A tyrosine on one of the target's helices stood out at this site, with hydrophobic, aromatic and charged binder side chains all gathered around it. The target was an Impact N-terminal domain-containing protein, and the binder a 66-residue minibinder. All structures and binding effects here were computed, and none was measured.

Target sequence: MLLNEFELTIKKSKFIGLLYKIDTEEDIKKILSDVKGKHPKAKHFPYAYILGSSAGKTDDKEPHNSAGMQIYNILNYNNLNSHLLIIIRYFGGTKLGASNLLRTYLEVAKNVTKKITN

Starting binder: SNEDAYNYIYAVLFYRGIIENKNFPELERLIEAGDKEGVRKLIEKLAKEQKVPISDQEIQKLVGKV

Modelled complex:
Amino acid sequence: MLLNEFELTIKKSKFIGLLYKIDTEEDIKKILSDVKGKHPKAKHFPYAYILGSSAGKTDDKEPHNSAGMQIYNILNYNNLNSHLLIIIRYFGGTKLGASNLLRTYLEVAKNVTKKITN
Amino acid sequence: SNEDAYNYIYAVLFYRGIIENKNFPELERLIEAGDKEGVRKLIEKLAKEQKVPISDQEIQKLVGKV
């Protein structure tokens, strides 16, 4: 179940954060397949999830720990168990340096989770 | 690991609005040195500068990652 979305654009790259409530690992597979099908021109789909005692993350070919780890840390800090956060990136032609990219992923994760947390 | 500690502490401080880009190098150096007291003092200083309240319990939890 999609709970919230947040979008920002920086240096012509567009980032779309999608926060889901999930019940099973099958939910994660279905959501990822659907999101990728709806965004065929997006370059990257980094994500993280927490589901019971299980967790997962990926940078999806972004620089090491620039996306997946950051998304995971925001979920973990806010105790968002049974959640999946996907951040979709459309590359806009201007490279972000690795530290600016990391901060951008944190900004999206922060904003998409703020209305859910107290 | 030092990398895991750095990523978690930075993400939390960023989420809380306590840390800015210029503070990255100092935080990284302190964590790599295992300087728990240095990390604690940096968090306190930045939180005060940004006028963001942060409890001693939260600071201790972050410092415990070092």
């Amino acid at each position: 179940m999609l709970l919230n979305e947040f979008e920002l654009t920086i240096k012509k790259s567009k980032f779309i954060g999608l926060l889901y409530k999930i019940d099973t690992e099958e939910d994660i597979k279905k959501i990822l397949s659907d999101v990728k099908g709806k965004h065929p021109k997006a370059k990257h789909f980094p994500y993280a999830y927490i589901l019971g005692s299980s967790a997962g993350k990926t940078d999806d070919k972004e620089p090491h720990n620039s996306a997946g780890m950051q998304i995971y840390n925001i979920l973990n800090y806010n105790n968002l168990n049974s959640h999946l956060l996907i951040i979709i990136r459309y590359f806009g032609g201007t490279k972000l340096g690795a530290s600016n990219l990391l901060r951008t992923y944190l900004e999206v994760a922060k904003n998409v989770t703020k209305k859910i947390t107290n | 690991s030092n990398e895991d500690a750095y990523n978690y502490i930075y993400a939390v401080l960023f989420y809380r609005g306590i840390i800015e880009n210029k503070n990255f190098p100092e935080l990284e150096r302190l964590i790599e040195a295992g300087d728990k007291e240095g990390v604690r003092k940096l968090i306190e200083k930045l939180a005060k500068e940004q006028k963001v309240p942060i409890s001693d319990q939260e600071i201790q939890k972050l410092v415990g990652k070092v």

That tyrosine was the target's Tyr77, and the binder's first helix supplied most of the interface. Each variant carried one binder substitution and was compared with the working design, meaning the best design up to that point.

Y8T replaced the binder's Tyr8, which lay in the first helix against the target's Asn73. Predicted binding deteriorated sharply, and no reliable bound arrangement emerged. Threonine is short and a poor helix former, so it may have cost both packing and helix stability.

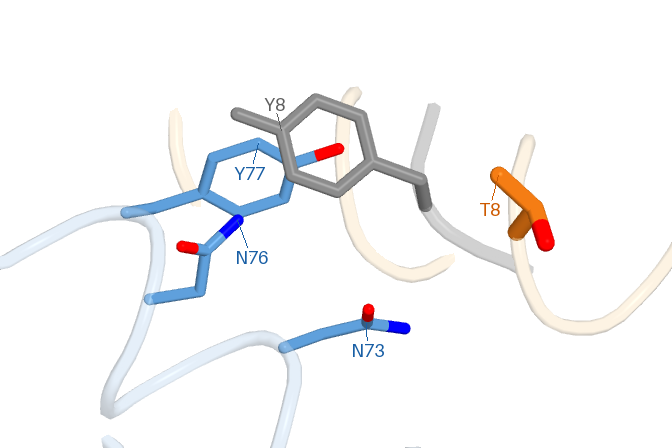
Y8T, with the old side chain gray, the new one orange, and target Asn73, Asn76 and Tyr77 blue. Each close-up shows one of several predicted models, with close polar atoms joined by dashes; the discussion ignores those that don't recur across predictions.

N21E changed Asn21 in the binder's second helix, which hydrogen-bonded to and rested against the target's Arg103. With it, the binder was expected to grip about as tightly as the working design. Glutamate kept the packing and formed a salt bridge with Arg103, perhaps just trading one polar interaction for another of similar worth. Asn21 stayed.

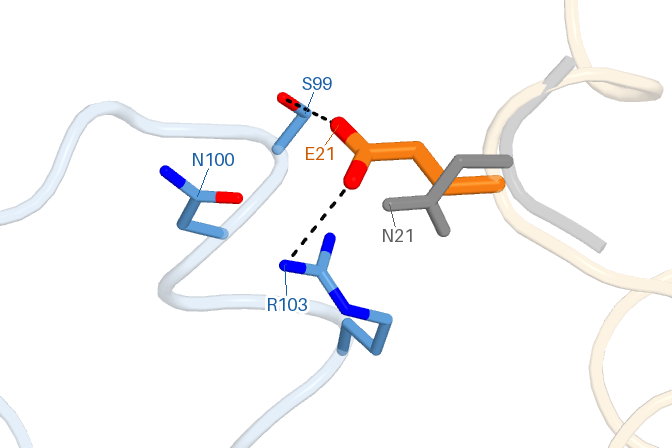
N21E beside target Ser99, Asn100 and Arg103.

F14M replaced the first helix's Phe14, whose ring lay across the target's Leu106, Glu107 and Lys110. The mutant was predicted to bind far less avidly than the working design. Methionine touched the target's Arg103 and Leu106 but gave up Glu107 and Lys110, suggesting that a flexible chain could not cover the patch as the flat ring had.

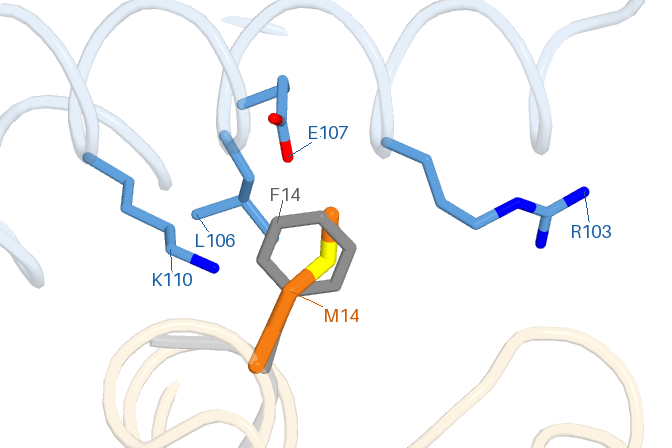
F14M with target Arg103, Leu106, Glu107 and Lys110.

F14E put an acid in place of that same ring, next to the target's Leu106 and Glu107. In the prediction, this variant bound much less strongly than the working design, and it could not be placed with confidence. A carboxylate probably suited neither the greasy leucine nor the like-charged glutamate.

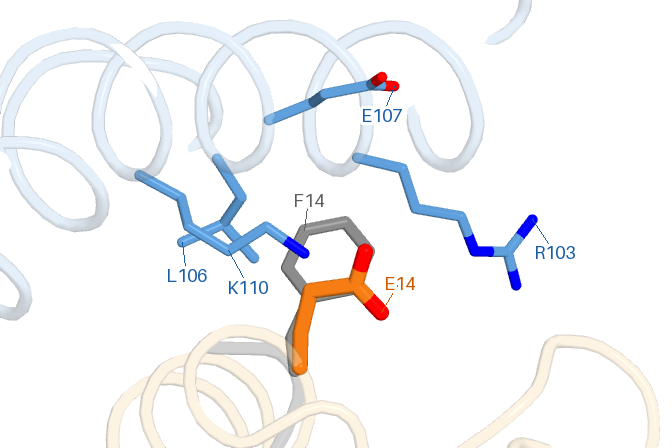
F14E with target Arg103, Leu106, Glu107 and Lys110.

N21K brought a positive charge to where the binder's Asn21 met the target's Arg103. Against the working design, computed binding was equivalent, and the substitution was not kept. Lysine still leaned on Arg103 and hydrogen-bonded to the target's Asn100 instead. In this background, the position seemed indifferent to charge.

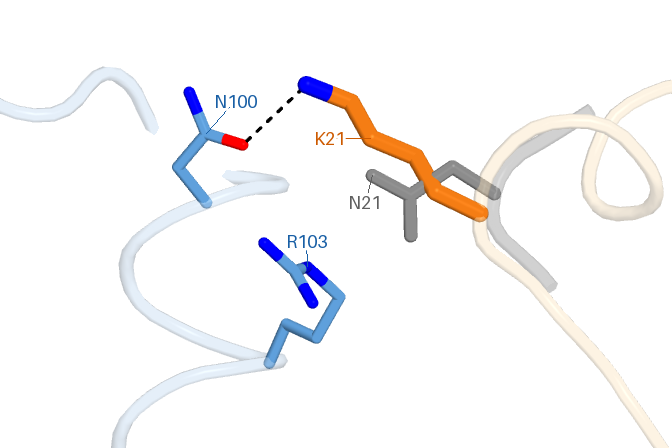
N21K near target Asn100 and Arg103.

E58K reversed the charge of Glu58, in the binder's fourth helix, which hydrogen-bonded to the target's Tyr77. Modelled binding deteriorated greatly, leaving no dependable complex to inspect. Glutamate can accept a hydrogen bond from a tyrosine hydroxyl and charged lysine cannot, a plausible cause.

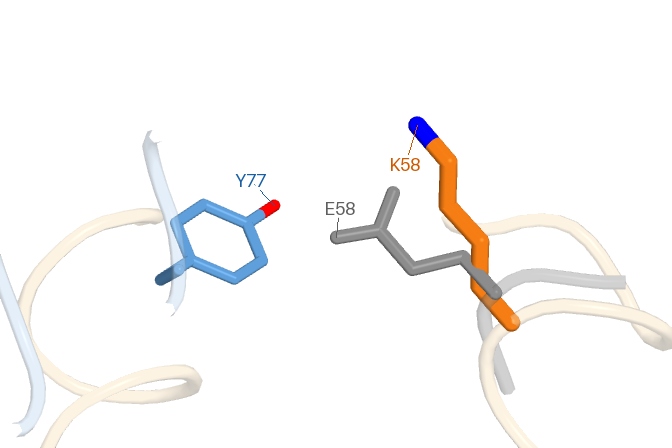
E58K beside target Tyr77.

F14K swapped the binder's ring over target Leu106, Glu107 and Lys110 for lysine. The binder was then expected to grip far more loosely than the working design. Its placement was uncertain, but any attraction to Glu107 apparently failed to make up for the lost aromatic surface.

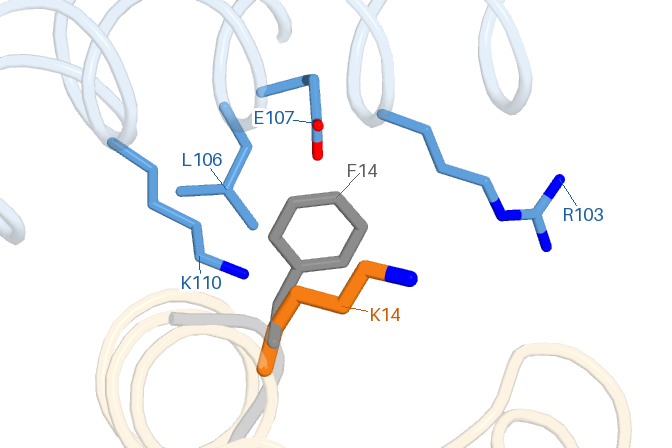
F14K with target Arg103, Leu106, Glu107 and Lys110.

R16L exchanged the first helix's Arg16, which rested on the target's Tyr77. This mutant was predicted to bind far more avidly, and it became the working design. Leucine also lay against Tyr77, and the binder's Glu58 now packed there too, while its Asn21 stopped packing against target Arg103. A compact hydrophobic side chain may have enclosed the tyrosine without the cost of partly burying a charge.

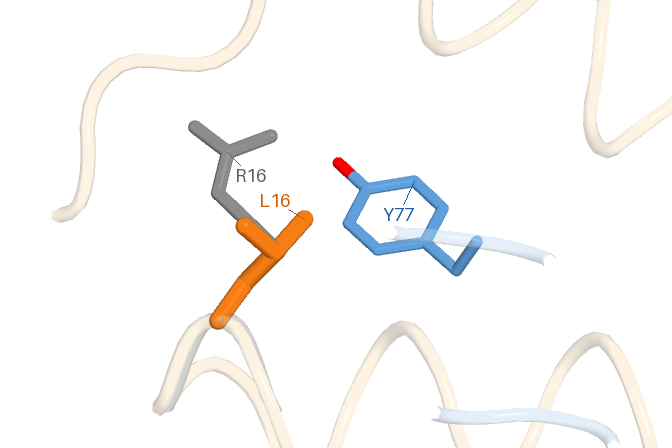
R16L beside target Tyr77.

E58F replaced the binder's Glu58, now both hydrogen-bonded to and packed against target Tyr77. The variant bound much less strongly than the working design in the prediction. Phenylalanine kept the packing but lost the hydrogen bond. Elsewhere, binder Tyr15 lost a backbone hydrogen bond with target Lys114, and binder Asn21 regained its packing with target Arg103. Taken with E58K, this pointed to a need for a hydrogen-bond acceptor.

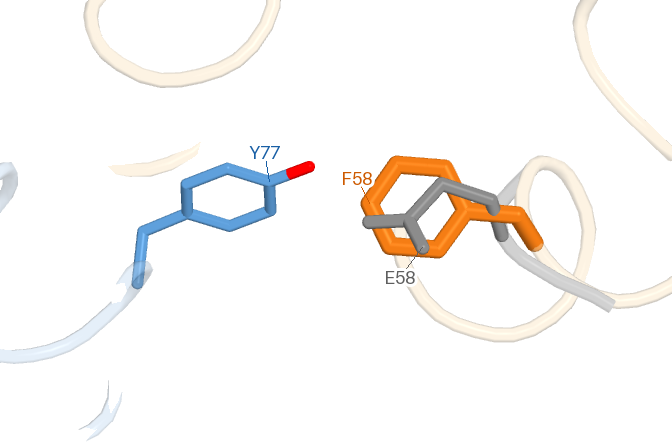
E58F beside target Tyr77.

Y10N shortened the first helix's Tyr10, which sat against the target's Leu102, Arg103 and Leu106. Compared with the working design, predicted binding was stronger, so Y10N was carried forward with R16L. Asparagine only grazed Leu106, but binder Ala11 settled against that leucine, and binder Asn21 packed against Arg103 and hydrogen-bonded to its backbone. Binder Phe14 lost contact with Arg103. The bulky tyrosine may have kept its neighbours from seating well.

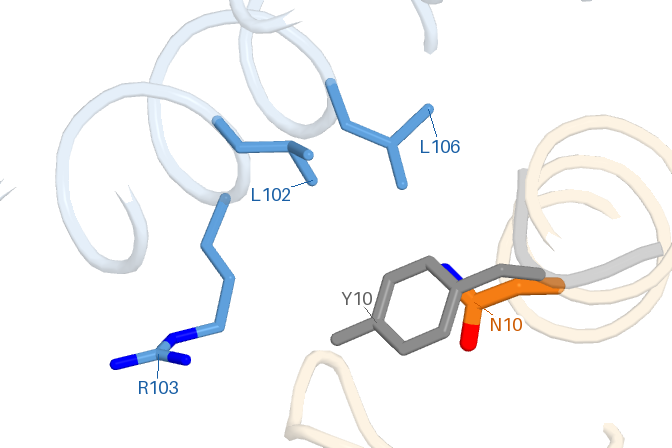
Y10N with target Leu102, Arg103 and Leu106.

N21E was tried again in this background, where the binder's Asn21 touched target Arg103 and bonded to its backbone. Predicted binding improved, and the substitution joined the working design. Glutamate hydrogen-bonded to target Ser99 and Asn100, including the latter's backbone, and packed against both as well as Arg103. Binder Phe14 and Phe24 also gained packing with Arg103, while binder Tyr8, Ala11 and Asn23 gave up interactions with target Tyr77, Leu106 and Ser99, respectively. Since N21E had made little difference earlier, the intervening substitutions probably let it reach new partners.

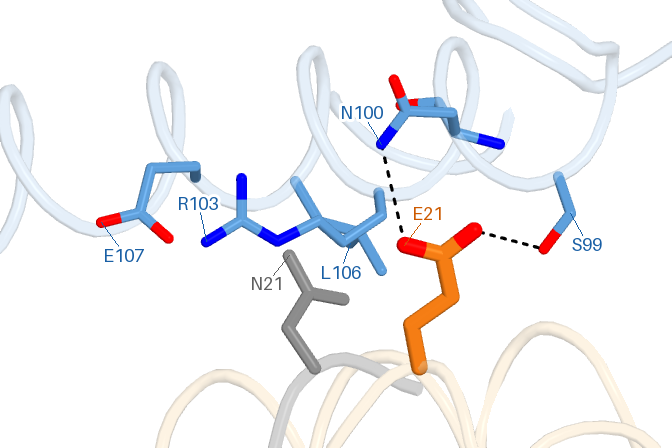
N21E with target Ser99, Asn100, Arg103, Leu106 and Glu107.

V12L enlarged the first helix's Val12, another neighbour of target Tyr77. Once it was made, the binder was expected to hold on far more loosely than the working design. No trustworthy bound structure resulted, though the extra carbon may have overfilled a snug space.

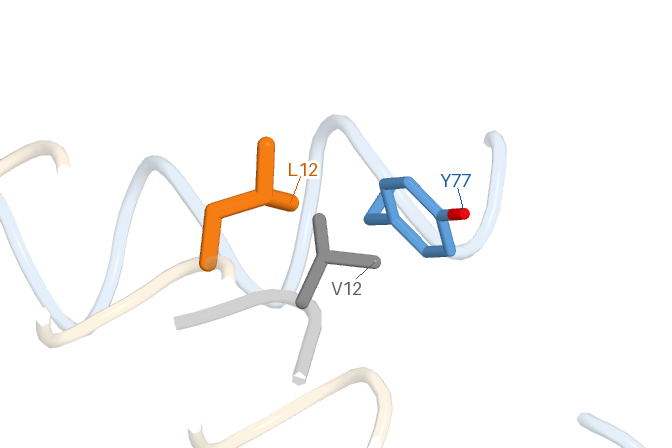
V12L beside target Tyr77.

F14K was also repeated, with the binder's Phe14 now covering target Arg103, Leu106, Glu107 and Lys110 and making a backbone hydrogen bond with Lys110. The mutant was predicted to bind much less avidly than the working design, again without a well-defined complex. The ring appeared to be needed in both backgrounds.

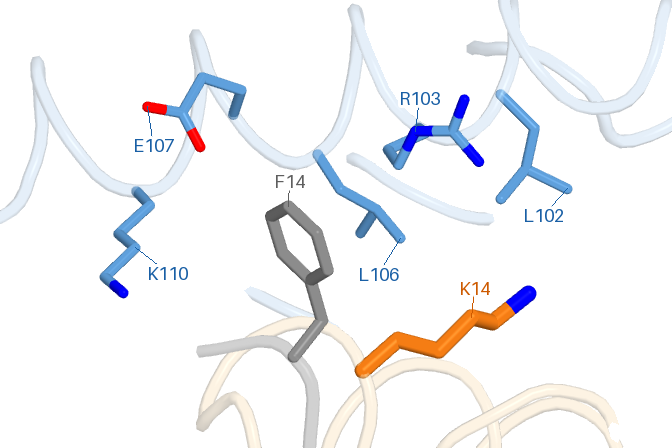
F14K with target Leu102, Arg103, Leu106, Glu107 and Lys110.

P53E altered Pro53, in a binder loop with no lasting target contact. This variant was computed to bind about as strongly as the working design and was not retained. Glutamate found no steady partner either, presumably because it was too far from the interface.

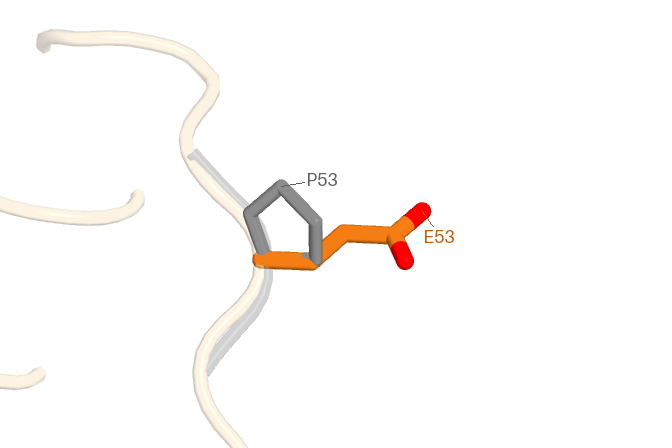
P53E, with no target residue close enough to be drawn.

A11L added bulk at the first helix's Ala11, which lightly brushed target Gln70, Asn73, Ile74 and Leu106. Relative to the working design, predicted binding was far weaker, and the binder had no convincing position on the target. Alanine's light contacts probably reflected a tight gap between helices with no room for leucine.

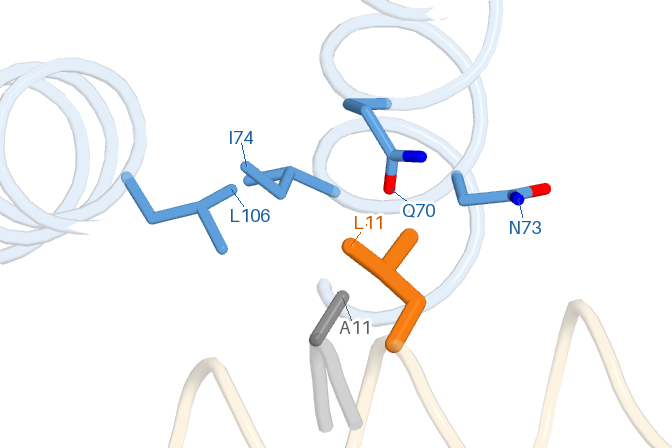
A11L among target Gln70, Asn73, Ile74 and Leu106.

N7H replaced the first helix's Asn7, which lay against target Met69, hydrogen-bonded to Gln70 and made a backbone hydrogen bond with Asn73. Modelled binding remained comparable, and Asn7 stayed. Histidine preserved those interactions and added packing against target Asn65, while binder Tyr15 lost its backbone hydrogen bond with target Lys114. The gain and loss may have cancelled.

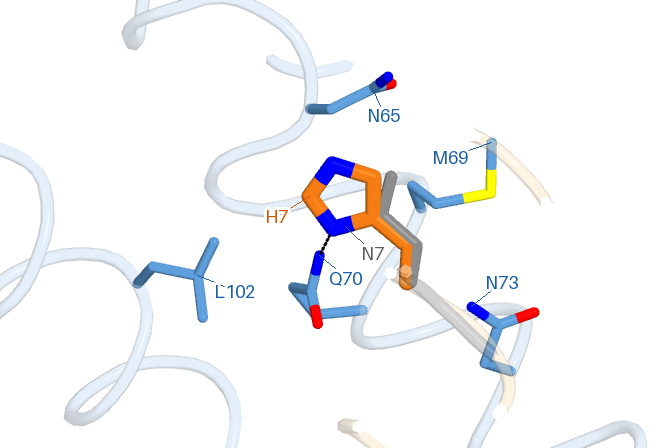
N7H with target Asn65, Met69, Gln70, Asn73 and Leu102.

N10H put a ring back at binder position 10, where asparagine only skimmed target Leu102 and Leu106. The binder was then expected to grip much more loosely than the working design. Histidine made only faint contact with those leucines and target Gln70. Binder Glu21 lost its hold on target Ser99 and the Asn100 backbone, although binder Glu58 regained packing with target Tyr77. Like tyrosine, histidine may have interfered with nearby contacts.

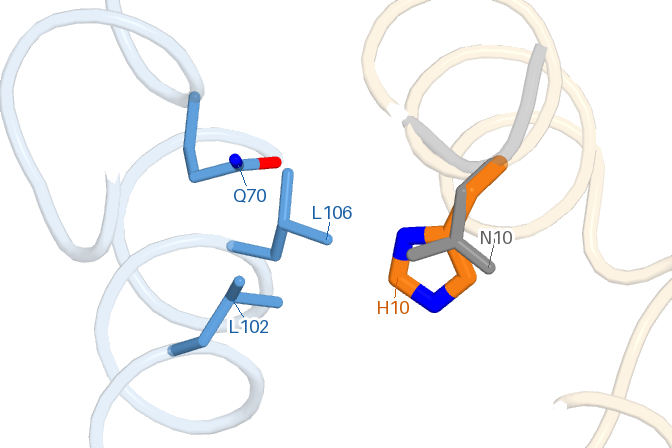
N10H with target Gln70, Leu102 and Leu106.

A11N introduced an amide where the binder's Ala11 just reached target Gln70, Asn73, Ile74 and Leu106. The mutant was predicted to bind far less avidly than the working design. Asparagine pressed against Gln70, Asn73 and Leu106 and hydrogen-bonded to Asn73. However, binder Asn7 lost its hydrogen bonds with Gln70 and Asn73, as did binder Glu3 with target His64. As with leucine, the likely trouble was extra volume displacing the helix.

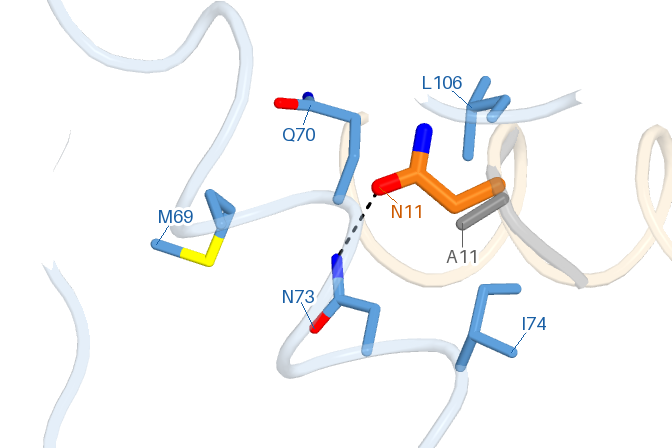
A11N among target Met69, Gln70, Asn73, Ile74 and Leu106.

The best design overall combined Y10N, R16L and N21E. It was predicted to bind far better than the starting binder, with a confidently modelled interface.

Final binder: SNEDAYNYINAVLFYLGIIEEKNFPELERLIEAGDKEGVRKLIEKLAKEQKVPISDQEIQKLVGKV

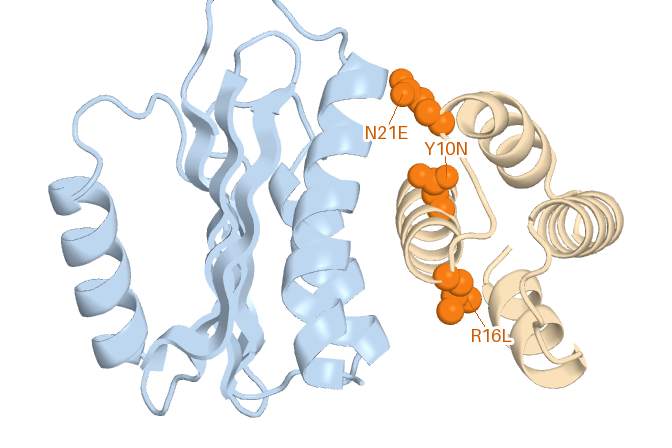
The final complex, with the target pale blue, the binder pale orange, and side chains that differ from the start as orange spheres.

The predictions favored a binder whose first helix carried the interface. Around target Tyr77, they preferred the compact hydrophobic Val12 and Leu16, plus a hydrogen-bond acceptor at binder position 58. They favored aromatic rings at binder positions 8 and 14, facing target Asn73 and the Leu106 patch, respectively. The binder's Tyr15, nestled among target Ile74, Tyr77, Lys110 and Lys114 and hydrogen-bonded to Asn78 and Thr117, looked central but was never varied, nor were its Glu3 and Phe24.

Elsewhere on the binder, the predictions favored alanine at 11, a modest side chain such as asparagine at 10 and, with Asn10 and Leu16 in place, glutamate at 21 to engage target Ser99 and Asn100. Positions 7 and 53 tolerated the substitutions tried. The things to avoid were extra bulk at 11 or 12, a ring at 10, loss of the ring at 8 or 14, and loss of the acceptor at 58.